The target was the putative pre-16S rRNA nuclease from Portibacter, possibly a single domain of it.

Target sequence: MGRVIGIDYGAKRCGIAATDILKISINPITVIPPDELIPFLSKYLSVEQVDCLAIGWPTHSDGKETYLTEKIKTFLIKFAKLFPEIEISKVDESFSSSEAKSIIFESGTKKKKRRSKELVDQVSAVLIIKRYLDQL

Starting nanobody, numbered sequentially along the chain: QVQLVESGGGLVQVGGSLRLSCVVSGSISDVIAIGWYRQAPGKRREMVADIDFEGKLDYAGSVKGRFTISRDNAKKTSYLQMNNVKPEDTGVYYCRLLDNKEYWGQGTQVTVSS

All structures and outcomes here were computed, and none was tested by experiment.

D50F+E102P was expected to be a weaker binder than the starting design, which remained the template. In CDR2, F50 packed against target A80 and K81 but gave up the aspartate's salt bridge to K81. In CDR3, P102 touched target E87 but lost the backbone hydrogen bond to I88, a bond proline has no amide hydrogen to donate to. New contacts elsewhere, including a salt bridge from binder D99 to target K90, apparently did not compensate.

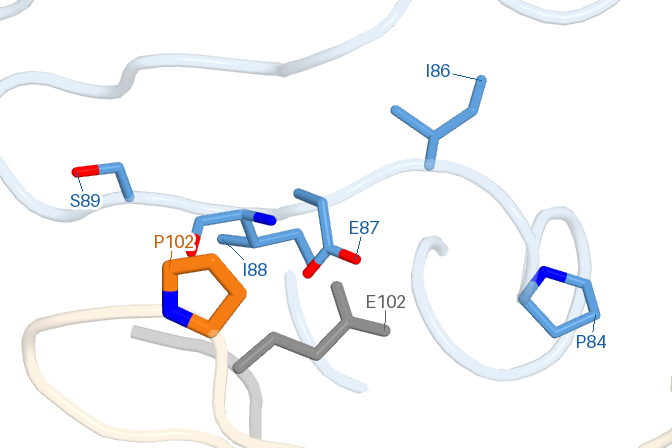
E102P, with the old side chain in gray, the new one in orange, and target residues including E87 and I88 in blue. Each close-up shows one of several predicted models, with close polar atoms joined by dashes; the description keeps to bonds found in a majority of the models.

F53Y+L98Y was expected to be a much weaker binder and was dropped. In the template, F53 of CDR2 lay against target helix residues E70, K73 and I77, while L98 of CDR3 packed against target L76 and I88. The variant had no reliable placement on the target, so any crowding by either tyrosine was conjecture.

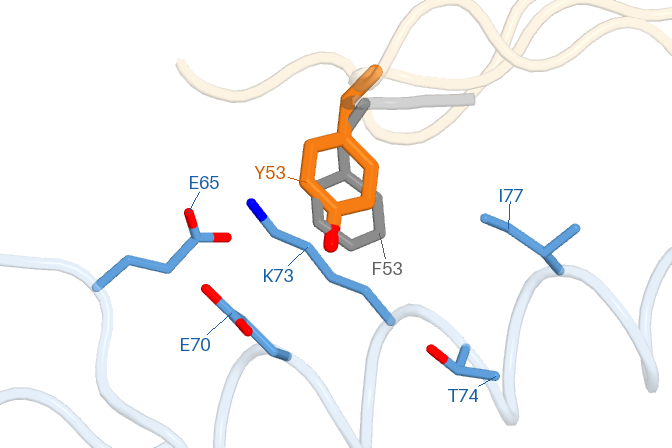
F53Y beside target E70, K73, T74 and I77.

With D30L+D58S, the expectation was again a far weaker binder. The changes removed the carboxylates that paired D30 of CDR1 with target K73 and D58 of CDR2 with target K81. The model could not position this design with confidence, plausibly because one or both salt bridges mattered.

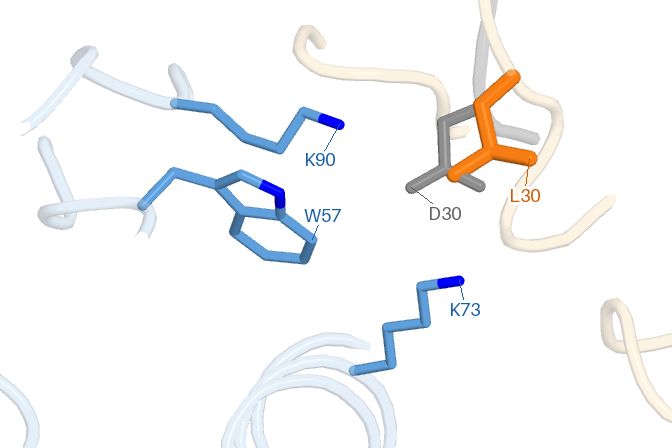
D30L laid onto the earlier design's pose, near target W57, K73 and K90.

I32L+L98V also gave a design expected to bind much more weakly. I32 of CDR1 had nestled against target W57, K73 and I77, and L98 against target L76 and I88. Both replacements were hydrophobic, yet no dependable complex emerged, suggesting that branching or reach mattered at one site or both.

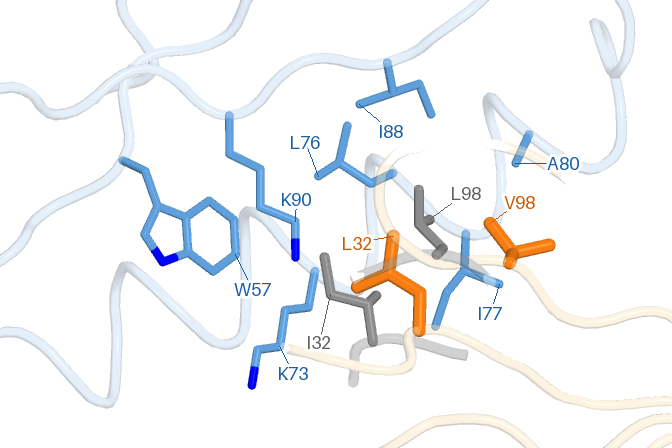
I32L+L98V among target W57, K73, L76, I77 and I88.

E54N+E102D was expected to be a much stronger binder and became the template. E54 of CDR2 had sat close to the like charge of target E70, whereas neutral N54 made no lasting target contact. D102 kept the backbone hydrogen bond to target I88, added another hydrogen bond to that backbone, and packed against E87 and I88. Relieved repulsion and a closer fit along the target strand could each have contributed.

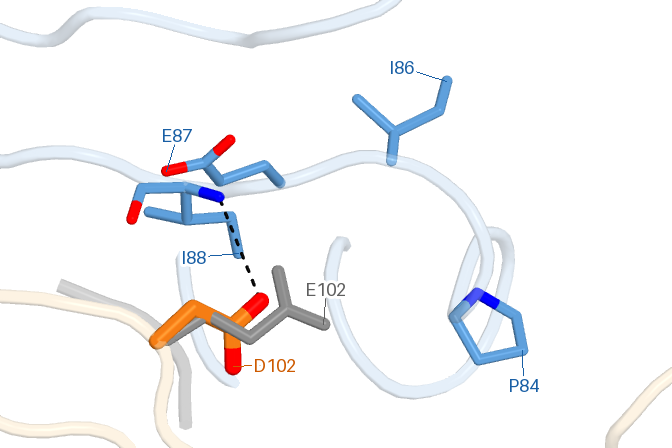
E102D alongside target I86, E87 and I88.

F53L+L98N was expected to be a far weaker binder than this new template. It removed the aromatic ring from the target's E70, K73 and I77 surface and put a polar amide in place of the leucine facing target L76 and I88. Poorer hydrophobic packing was a plausible cause, though the binding geometry was too uncertain to show it.

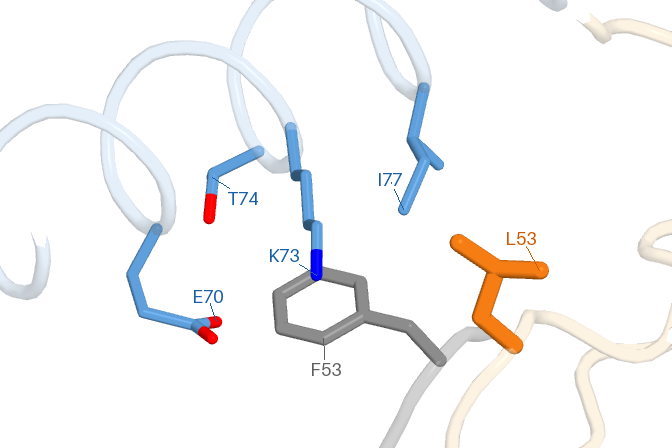
F53L near target E70, K73 and I77.

A much weaker binder was likewise expected from D58E+L98W. D58 had packed against target K81 and formed a salt bridge with it; glutamate kept that charge on a longer arm. Tryptophan was far bulkier than the leucine beside target L76 and I88. Either might have disturbed the fit, and the design found no convincing position.

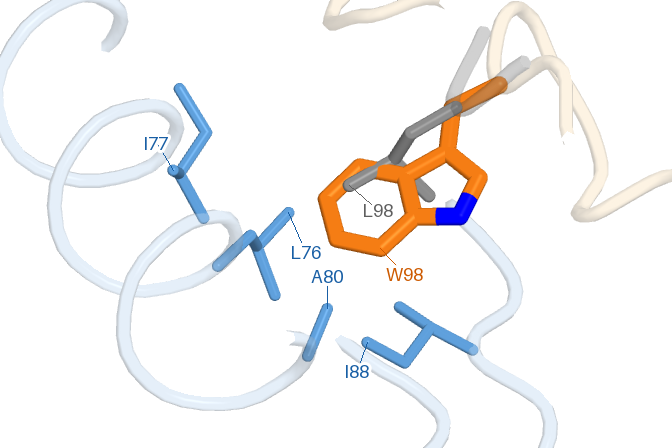
L98W near target L76, I77, A80 and I88.

D52Q+D102I, made on the E54N+E102D template, was expected to be a stronger binder and was carried forward. Q52 of CDR2 packed against target I77 as the aspartate had. I102 still packed against target I88, although the hydrogen bonds and E87 contact were absent in this structure. Binder L98 gained contact with target I77, while binder W104 left target P84. Removing negative charges beside hydrophobic residues may have helped, but the two changes were not separated.

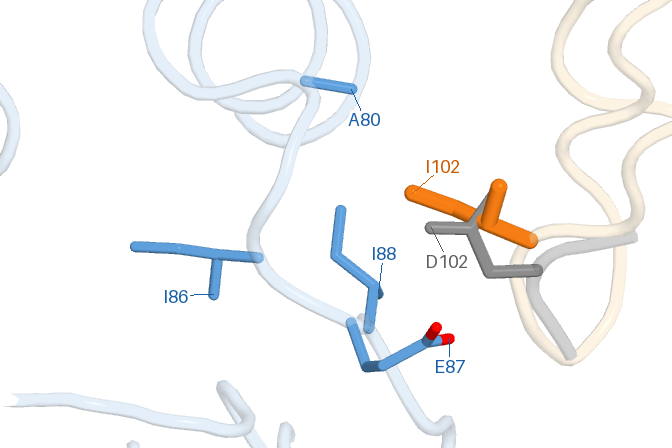
D102I next to target I86, E87 and I88.

S29E was expected to be neither a stronger nor a weaker binder, so the template stood. S29 of CDR1 had only grazed target K90, and glutamate formed no persistent contact despite its complementary charge.

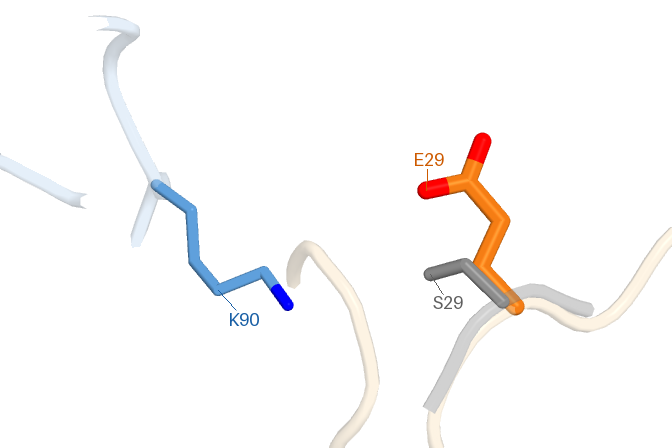
S29E with target K90.

For F53W+L98A, the expected result was a much weaker binder. The ring facing target E70, K73 and I77 grew, while the side chain that had reached target L76, I77 and I88 shrank to a methyl group. Crowding at the former site or a cavity at the latter could have been responsible, but no trustworthy arrangement was available to tell.

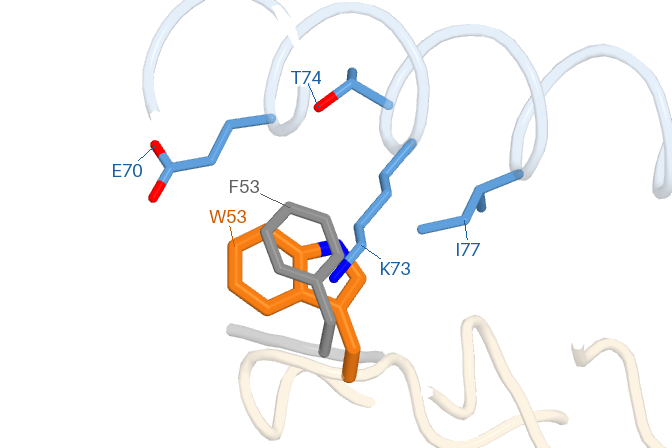
F53W beside target E70, K73, T74 and I77.

D99G left the expected binding strength about unchanged and was not kept. This CDR3 position merely brushed target K90 with or without its side chain. Binder D30 gained a salt bridge to K90, with no evident net benefit.

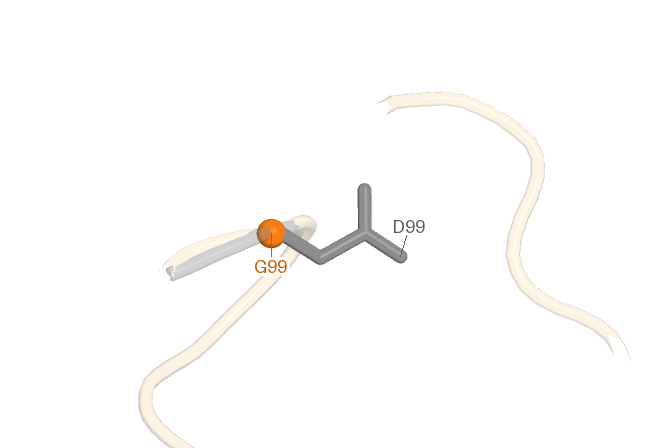
D99G, with no target residue close enough to be drawn.

A33F was expected to be a stronger binder and joined the template. In CDR1, alanine had touched target I77, whereas the phenylalanine packed against target A80, whose small side chain presumably left room for a ring. Binder D30 and I32 gained contacts with target K90, and binder R96 traded packing on target A80 for a hydrogen bond to the P84 backbone. Binder L98 lost its I77 contact. The gain belonged to this single change, perhaps partly through these rearrangements.

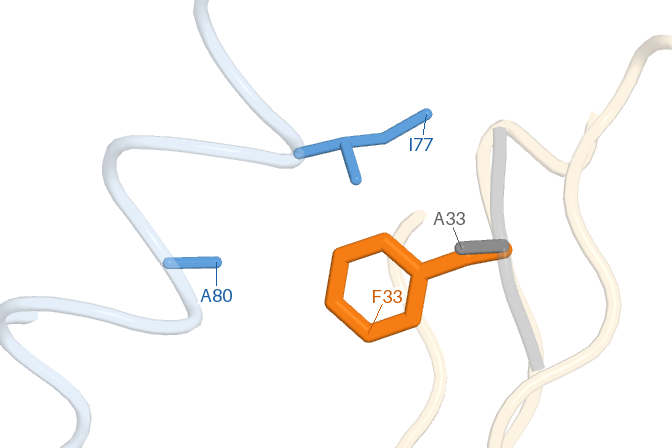
A33F near target I77 and A80.

L98R+N100L was expected to be a far weaker binder than the template carrying F33. Arginine brought a charge to the position facing hydrophobic target L76 and I88, a likely mismatch. N100 of CDR3 had shared a backbone hydrogen bond with target K90, but the variant's placement was too doubtful to reveal that bond's fate.

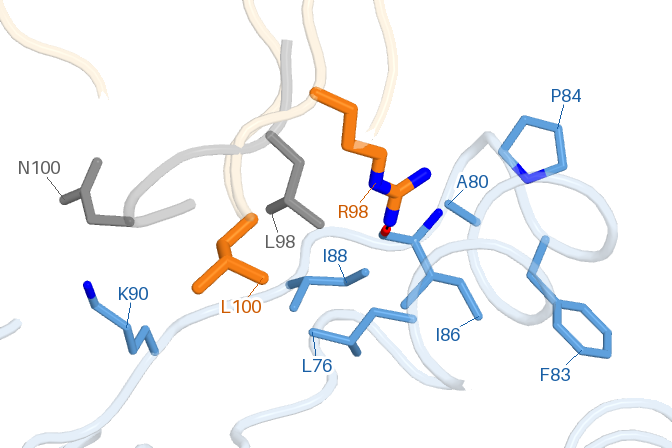
L98R+N100L near target L76, I88 and K90.

F53V+N100L was also expected to be a much weaker binder. Here L100 preserved the backbone hydrogen bond to target K90. V53, however, scarcely reached target K73 and lost the packing against E70 and I77, and binder D30 lost its salt bridge to K90. This pointed toward the missing ring, without clearing N100L.

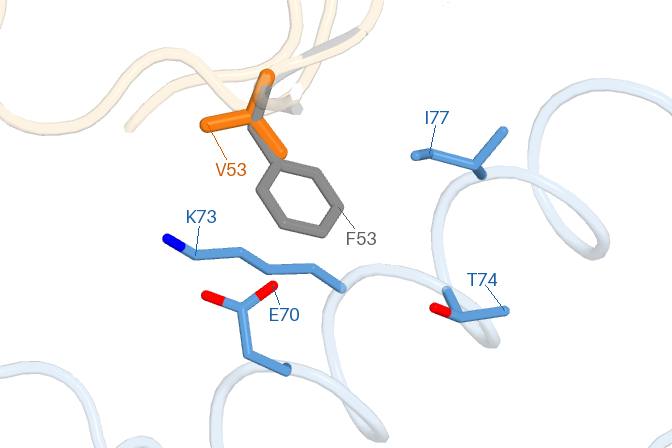
F53V near target E70, K73 and I77.

R96T was expected to bind about as well as the template and was not adopted. R96 of CDR3 had packed against target P84 and hydrogen-bonded to the backbones of A80 and P84, while threonine made no stable contact. New packing of binder R45 on target P84 and binder I102 on target E87 may have offset the loss.

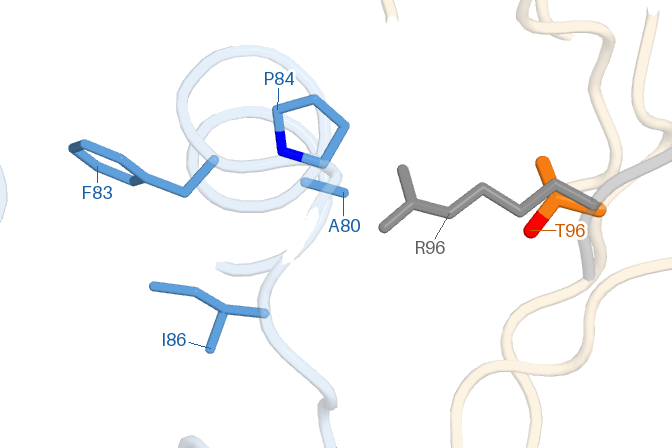
R96T near target A80, F83 and P84.

The best design carried A33F+D52Q+E54N+E102I and was expected to be a much stronger binder than the start. Its interface was confidently modelled and again included the backbone hydrogen bond between binder I102 and target I88.

Final sequence: QVQLVESGGGLVQVGGSLRLSCVVSGSISDVIFIGWYRQAPGKRREMVADIQFNGKLDYAGSVKGRFTISRDNAKKTSYLQMNNVKPEDTGVYYCRLLDNKIYWGQGTQVTVSS

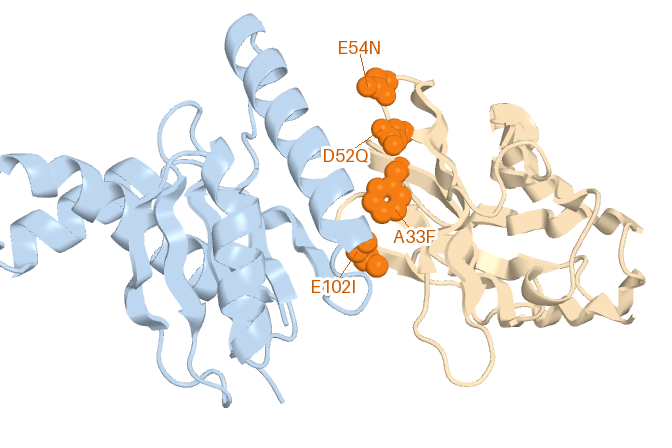
The whole final complex, with the target in pale blue, the binder in pale orange and side chains differing from the start as orange spheres.

The predictions favored hydrophobic coverage of the target helix and its neighboring strands: binder I32 against W57, K73 and I77, F53 against E70, K73 and I77, L98 against L76 and I88, and an added ring, F33, against A80. Every design replacing I32, F53 or L98 fared far worse, though always with a second change present.

Around this core, they favored keeping binder carboxylates at the target lysines, with D30 at K73 and K90, and D50 and D58 at K81. Neutral Q52, N54 and I102 appeared in improved designs, and binder positions 100 and 102 paired through their backbones with target K90 and I88. Binder positions 29, 96 and 99 tolerated the changes tried. The predictions suggested avoiding an acidic side chain near target E70, proline at binder 102, and departures from the size and shape of F53 and L98.